Researcher: What surface does this nanobody cover on its target, a MoaD/ThiS family protein?

Target sequence: MQWQVTIDDDVQKIDLPKGSTASDLVNRLKLHPDGLLVVTDEEKMRPIPLISKLPDMPIRIILVASGG

Starting nanobody: QVQLVESGGGSVQAGGSLRLSCAASGYTRSLFQMGWFRQAPGKEREGVAALIPVLDKTYYADSVKGRFTVSLDNAKNTVYLQMNSLKPEDTALYYCAADRRISGEPLLTSAYRYWGQGTQVTVSA

The predicted pose of the binder on its target:
């Protein structure tokens, strides 16, 4: 199954098994989960918990600045 | 390009109220953190209020808690700062700021890349 994933302004297509979680996506991208937020990529973005299955829709990753 | 334009500043007597507006334009869909800052003459710019809508969180400096309220009108891409019970020490140039990242310390100036030009608020005794 393929998801459209946007990080910053970069758009990628990521293939993962059906039922994959936000954590599986983060691991596939080789990102650290403590420095980001996985959200639905829609007008009112909603957080996706790392343990939750990815919805069948565009996904966005928001980077979190540590301590500013 | 992202542009932020503040409005609503002015002069008011102590105890009065003002509402500041910050209209965002350009590629605004990537703005995830918005804040209000202020700078009085001879002082450093300081955080006043901020919001991170995706987390449903707002942040306030201790000096303004209970008096100021930050909010967002998503349909208008506009951030508001409602300022009540104004004091002379609230006199400053007020800036709107925004960023594409979110931060655990959104009242720090270093948390923001995009800045407006500021709107003056003057509170007389």
């Amino acid at each position: 199954m393929q998801w459209q994933v946007t990080i910053d302004d970069d758009v990628q297509k990521i293939d993962l098994p059906k039922g994959s979680t936000a954590s599986d996506l983060v691991n596939r991208l080789k990102l650290h989960p403590d420095g980001l937020l996985v959200v639905t990529d829609e007008e009112k973005m909603r957080p996706i918990p790392l343990i939750s299955k990815l919805p069948d829709m565009p996904i966005r990753i928001i980077l979190v600045a540590s301590g500013g | 390009q992202v542009q932020l334009v503040e409005s609503g500043g002015g002069s008011v007597q102590a105890g009065g109220s003002l509402r500041l507006s910050c209209a965002a334009s350009g590629y605004t869909r990537s703005l995830f953190q918005m804040g209000w800052f202020r700078q009085a003459p001879g002082k450093e710019r300081e955080g006043v209020a901020a919001l991170i809508p995706v987390l449903d969180k707002t942040y306030y400096a201790d000096s303004v808690k209970g008096r100021f309220t930050v909010s967002l009108d998503n349909a208008k891409n506009t951030v508001y700062l409602q300022m009540n019970s104004l004091k002379p020490e609230d006199t400053a140039l007020y800036y709107c700021a925004a960023d594409r990242r979110i931060s655990g310390e959104p009242l720090l100036t270093s948390a923001y890349r995009y800045w407006g030009q500021g709107t003056q608020v003057t509170v007389s005794a």

Modeller: It covers a hydrophobic patch built from the target's strand residues Leu37, Ile62 and Leu63, with Met45, Pro47 and Val64 in adjoining loops. The site also has charged residues, including Asp8, Asp9, Asp41 and Arg60. All structures and binding changes here are computed, not measured.

Researcher: Judge the F32Y mutant: does binding drop?

Modeller: No, predicted binding climbs. In the binder's CDR1, Phe32 rests against target Met45, Arg60 and Ile62. Tyrosine keeps that packing and adds a hydrogen bond to Arg60, while binder Ser30 gains hydrogen bonds to target Asp9 and Arg60. A ring with a polar tip seems to suit this partly charged spot. This mutant becomes the incumbent, the design that further edits build on.

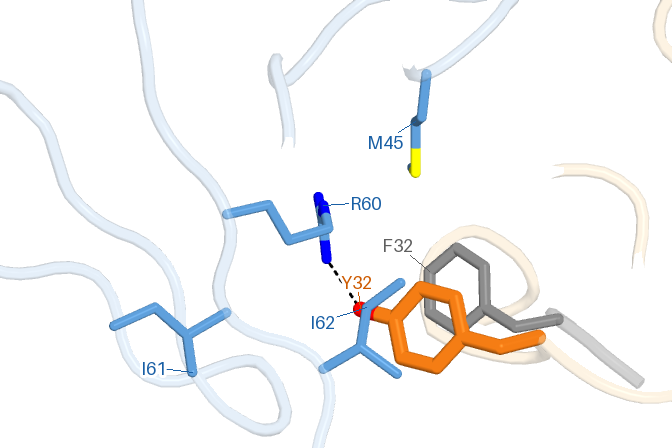
F32Y beside target Met45, Arg60 and Ile62, with the old side chain gray, the new one orange and target residues blue. In every panel, a dashed line is a polar contact in that particular model; some don't hold up in repeat predictions, and the text doesn't count them.

Researcher: Does R100M impair binding?

Modeller: Yes, modelled binding is impaired. Arg100, in the binder's CDR3, forms a salt bridge with target Asp9, which neutral methionine only grazes. Losing the charge pair is the likely cost, and arginine stays.

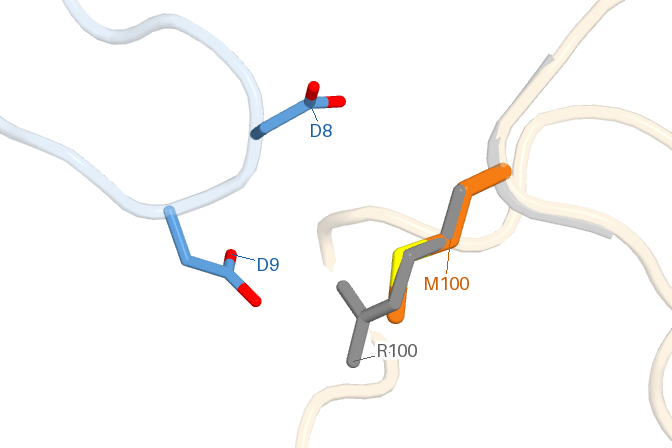
R100M beside target Asp8 and Asp9.

Researcher: I only have budget for mutants that improve binding. Does A111M qualify?

Modeller: It qualifies; predicted binding goes up. Ala111 in CDR3 has no consistent contact with the target, whereas methionine lies against target Gly67. Glycine leaves its backbone exposed, and a long, flexible side chain can plausibly reach over and cover it. A111M joins F32Y in the incumbent.

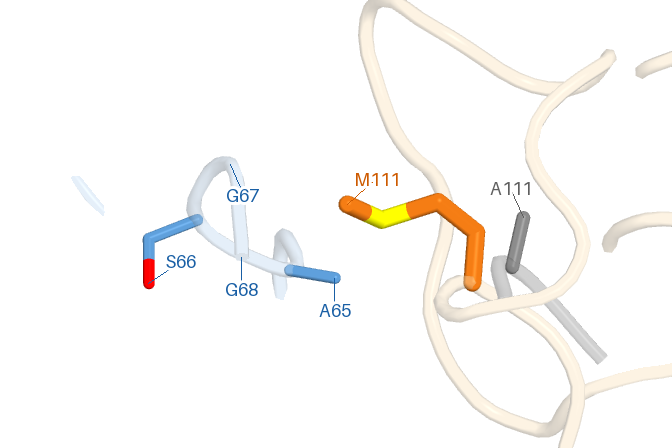
A111M beside the target stretch from Ala65 to Gly68.

Researcher: Following Y32D, how does the binder compare with the incumbent?

Modeller: It is predicted to bind far worse. Aspartate still touches target Ile62 but gives up Met45 and Arg60, and binder Ser30 loses its hydrogen bond to target Asp9. New contacts, from binder Met111 to target Ala65 and binder Arg113 to target Asp8, do not compensate. An acid might look a natural partner for Arg60, but no salt bridge forms there, and the ring's breadth seems to matter more.

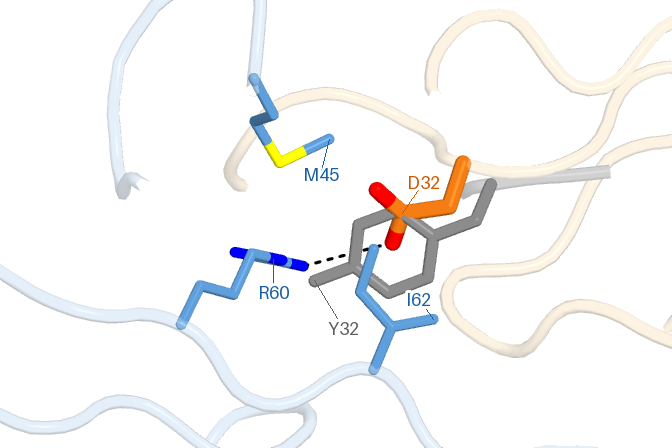
Y32D beside target Met45, Arg60 and Ile62.

Researcher: Does the Y32F mutant gain or lose affinity?

Modeller: It loses predicted affinity. Phenylalanine preserves the packing on target Met45, Arg60 and Ile62, but the hydrogen bond to Arg60 goes, as do both made by binder Ser30. This reversal points to the hydroxyl as tyrosine's advantage, and Tyr32 stays.

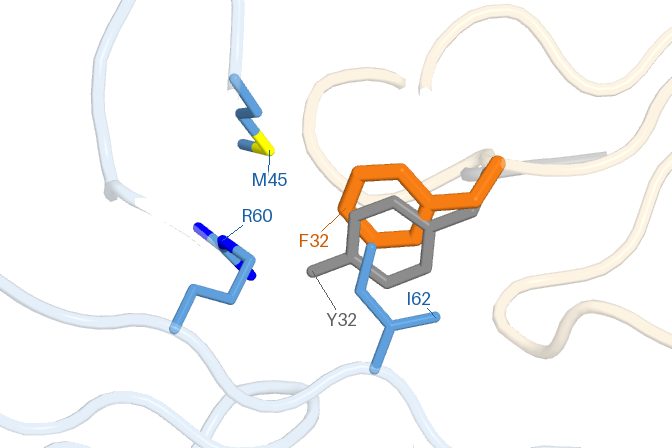
Y32F beside target Met45, Arg60 and Ile62.

Researcher: Is binding preserved, improved or reduced following I102F?

Modeller: Greatly reduced, in the prediction. Ile102 in CDR3 nestles against target Leu37, Ile62 and Val64, while its backbone hydrogen-bonds to that of Leu63 and Ala65. Phenylalanine keeps all this and also reaches target Leu36, so the contacts do not explain the loss. Perhaps the rigid ring fits less comfortably than a compact, branched chain.

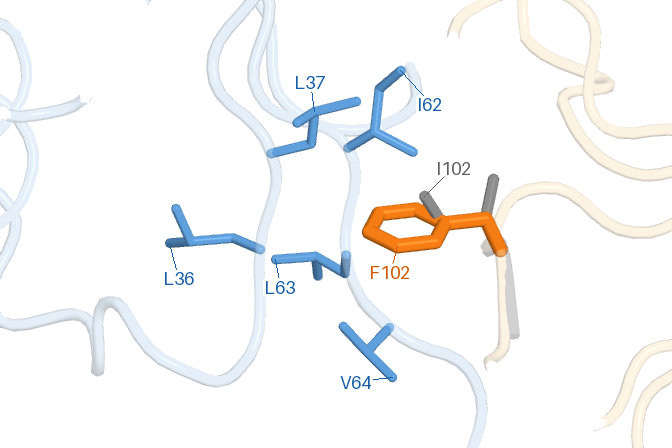
I102F among target Leu36, Leu37, Ile62, Leu63 and Val64.

Researcher: Judge Y27L+R29A: does binding drop?

Modeller: Yes, predicted binding drops steeply. In the incumbent's CDR1, Tyr27 brushes target Asp9, and Arg29 forms a salt bridge with target Asp41 while lying near the like-charged Arg60. The mutant cannot be placed reliably on the target, so its contacts are unknown. Removing the salt bridge may contribute, but neither edit can be blamed alone.

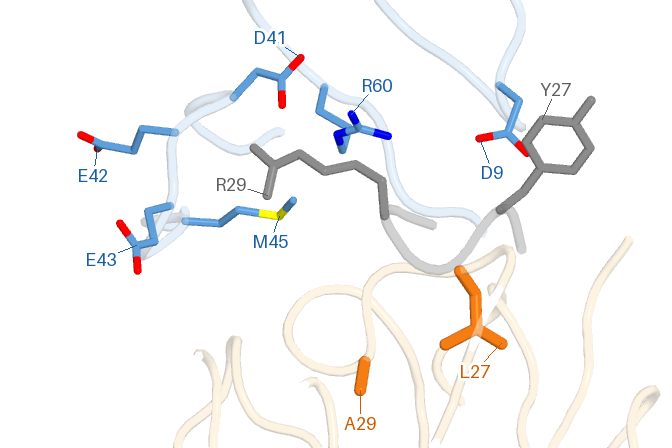
Y27L+R29A, with the mutant laid onto the earlier design's pose, near target Asp9, Asp41 and Arg60.

Researcher: Does L55Y+R101E impair binding?

Modeller: Yes, modelled binding is severely impaired. In CDR2, Tyr55 presses on target Leu37, which leucine only skimmed. In CDR3, Arg101 lay along target Leu63 and Ala65; glutamate keeps only Leu63, and binder Ile102 loses target Val64. A loosened CDR3 could outweigh the added packing, though the two edits' effects cannot be separated.

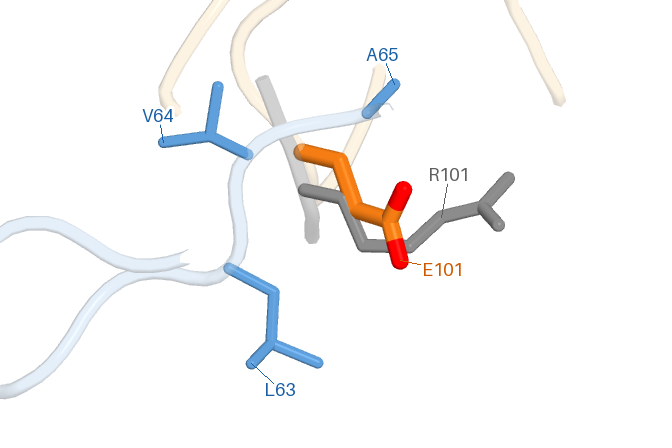
R101E beside target Leu63, Val64 and Ala65.

Researcher: Does R100A earn a place in my budget?

Modeller: It doesn't; predicted binding falls sharply. The incumbent's Arg100 pairs with both Asp8 and Asp9 of the target. Alanine makes only glancing contact with target Asp8, Ile62 and Leu63, and binder Ser30 loses its hydrogen bond to target Arg60. Giving up length as well as charge may be why the loss is so large.

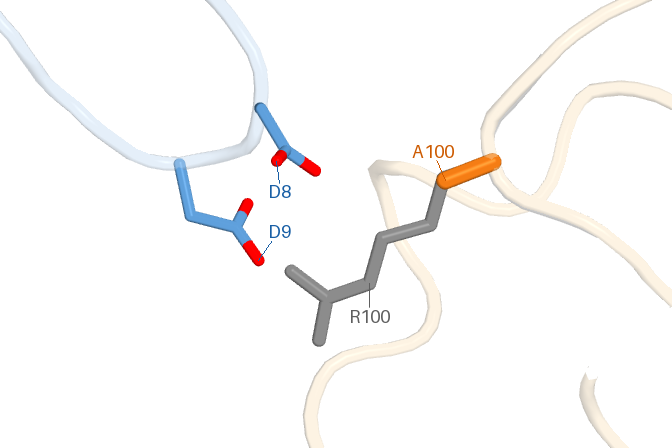
R100A beside target Asp8 and Asp9.

Researcher: How does R100H+M111V compare with the incumbent?

Modeller: It is expected to bind worse. Histidine, shorter than arginine and mostly neutral, forms neither salt bridge with target Asp8 and Asp9. Valine touches target Ala65 instead of Gly67. Binder Ser30 also lets go of target Arg60, and binder Val54 of target Pro47. The lost charge fits the earlier results, but either edit could contribute.

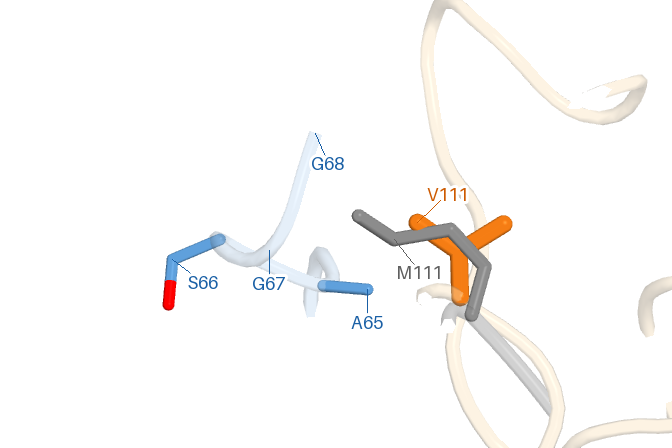
M111V beside the target stretch from Ala65 to Gly68.

Researcher: Explain whether R101F gains or loses affinity.

Modeller: It loses computed affinity. Phenylalanine meets target Leu63 and Ala65 just as binder Arg101 does, so the contacts offer no explanation. Arginine's flexibility or positive charge may help, which would also fit the mutant carrying glutamate there.

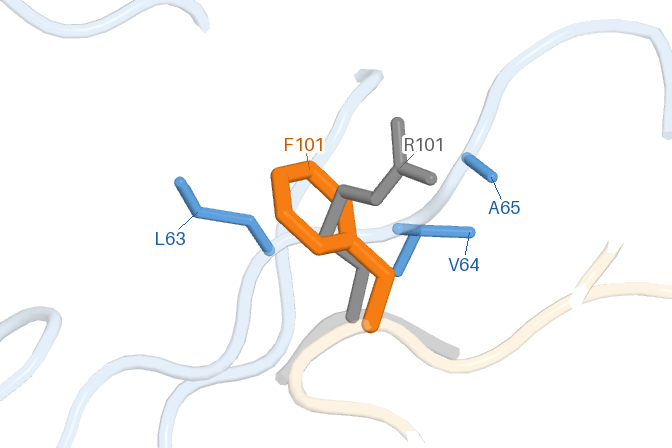
R101F beside target Leu63, Val64 and Ala65.

Researcher: Is binding preserved, improved or reduced following Y32F+L55V?

Modeller: Reduced, as modelled. Binder position 32 again loses its hydrogen bond to target Arg60. Val55 lightly touches target Leu37, as leucine did, and also Pro47, while binder Val54 trades target Pro47 for Ile62. Y32F was unfavorable alone, so this says little about L55V.

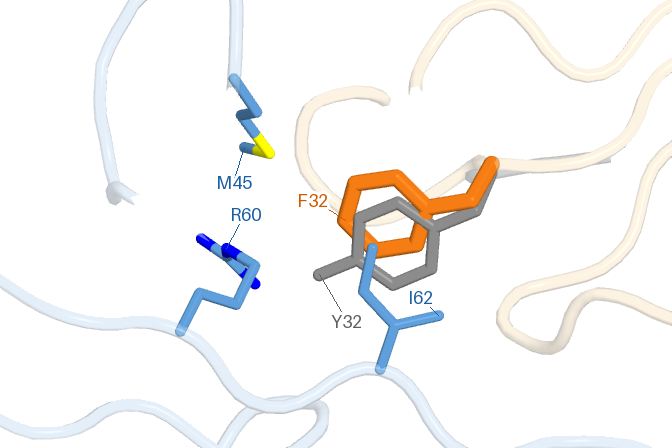
Y32F beside target Met45, Arg60 and Ile62.

Researcher: Judge the M111T mutant: does binding drop?

Modeller: Yes, it is predicted to drop. Binder Met111 reaches target Gly67, whereas threonine, like the original alanine, finds no stable partner. Valine missed Gly67 too, which suggests that length is what counts here.

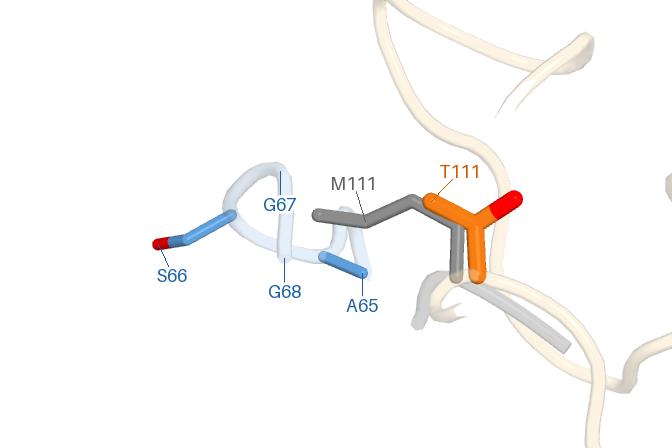
M111T beside the target stretch from Ala65 to Gly68.

Researcher: Does R29E+S30K impair binding?

Modeller: Yes, computed binding is impaired. Glutamate at binder position 29 removes the like-charge pairing with target Arg60, but forfeits the salt bridge to Asp41 and merely grazes Asp9. Lysine at position 30 exchanges serine's hydrogen bonds to target Asp9 and Arg60 for faint contact with Asp9 and Met45. Either loss could matter, and neither new charge finds a salt bridge. The incumbent remains F32Y+A111M.

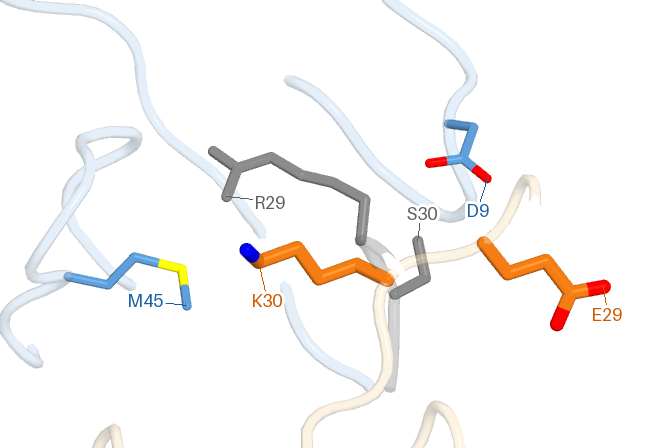
R29E+S30K, with the old binder laid onto the new pose, near target Asp9 and Met45.

Researcher: On the same budget, does P53D+R100K qualify?

Modeller: It qualifies; predicted binding rises. Pro53 in CDR2 had no lasting target contact, but aspartate forms a salt bridge and a backbone hydrogen bond with target Lys44, and binder Asp56 now pairs with that lysine too. Binder Lys100 keeps the salt bridge to target Asp9, though not Asp8. The acidic pair around Lys44 plausibly supplies the gain while Lys100 preserves a useful charge, but neither edit appears alone. Both enter the incumbent.

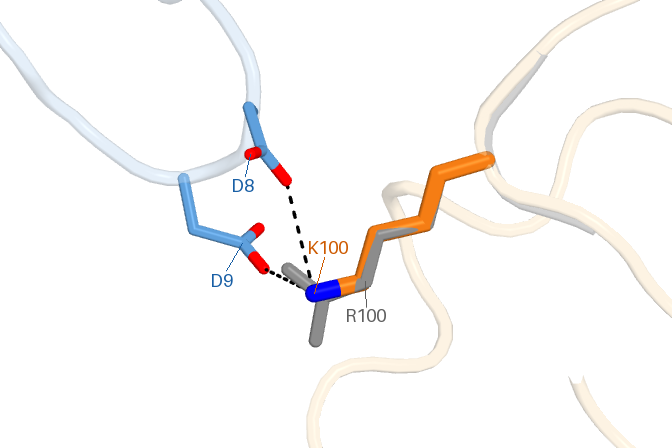
R100K beside target Asp8 and Asp9.

Researcher: Following I102F on this background, how does the binder compare with the incumbent?

Modeller: It is predicted to bind far worse. Phenylalanine retains isoleucine's backbone hydrogen bonds and its packing on target Leu37, Ile62 and Val64, and adds Leu36 and Leu63. Binder Leu55, Arg101 and Met111 gain contacts as well. Again the contacts leave the loss unexplained, but seeing it on two backgrounds suggests that shape matters more here than added bulk. Ile102 stays.

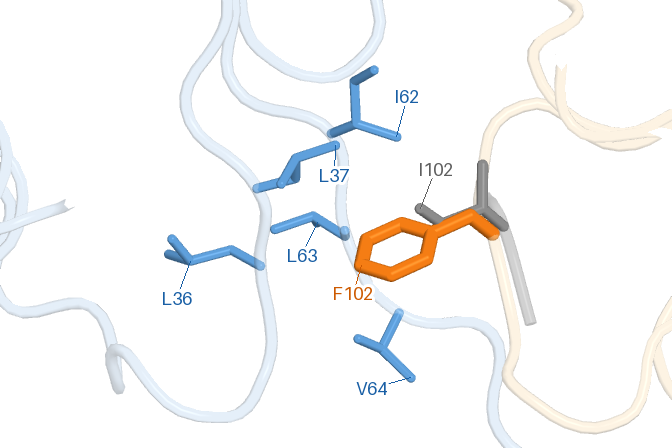
I102F among target Leu36, Leu37, Ile62, Leu63 and Val64.

Researcher: Which design comes out best overall?

Modeller: The one carrying F32Y+P53D+R100K+A111M. It is predicted to bind far better than the starting nanobody, and its interface is modelled with confidence.

Final sequence: QVQLVESGGGSVQAGGSLRLSCAASGYTRSLYQMGWFRQAPGKEREGVAALIDVLDKTYYADSVKGRFTVSLDNAKNTVYLQMNSLKPEDTALYYCAADKRISGEPLLTSMYRYWGQGTQVTVSA

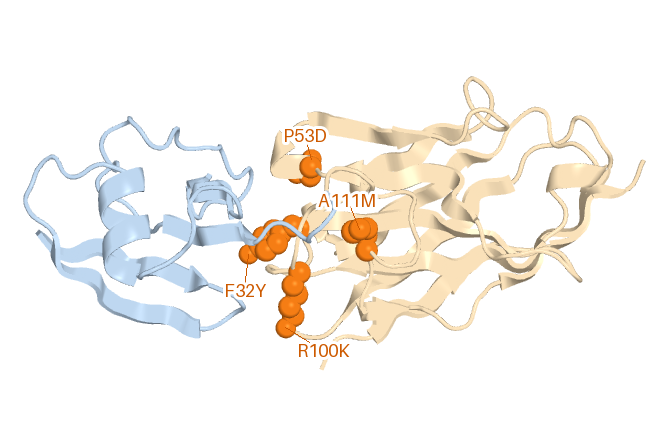
The whole final complex, with the target pale blue, the binder pale orange and side chains that differ from the start as orange spheres.

Researcher: What does this target want from a binder?

Modeller: The predictions favor well-fitted hydrophobic packing surrounded by matched polar groups. On the hydrophobic patch, they favor isoleucine at binder position 102, with its backbone paired to target Leu63 and Ala65, and tyrosine at 32, which both packs and hydrogen-bonds to target Arg60. Binder Val54 covers more of the patch, though no mutant tests it. A long side chain such as methionine at 111 extends the interface to target Gly67, and arginine is preferred at 101.

Around the patch, they favor a positive charge at binder position 100, facing target Asp8 and Asp9. On the weaker evidence of paired edits, they also favor aspartate at 53, joining binder Asp56 at target Lys44, and keeping binder Arg29 and Ser30 for their salt bridge and hydrogen bonds.

They argue against losing the ring or hydroxyl at 32, neutralizing 100, shortening 111, or placing phenylalanine at 101 or 102, even where it touches more of the target.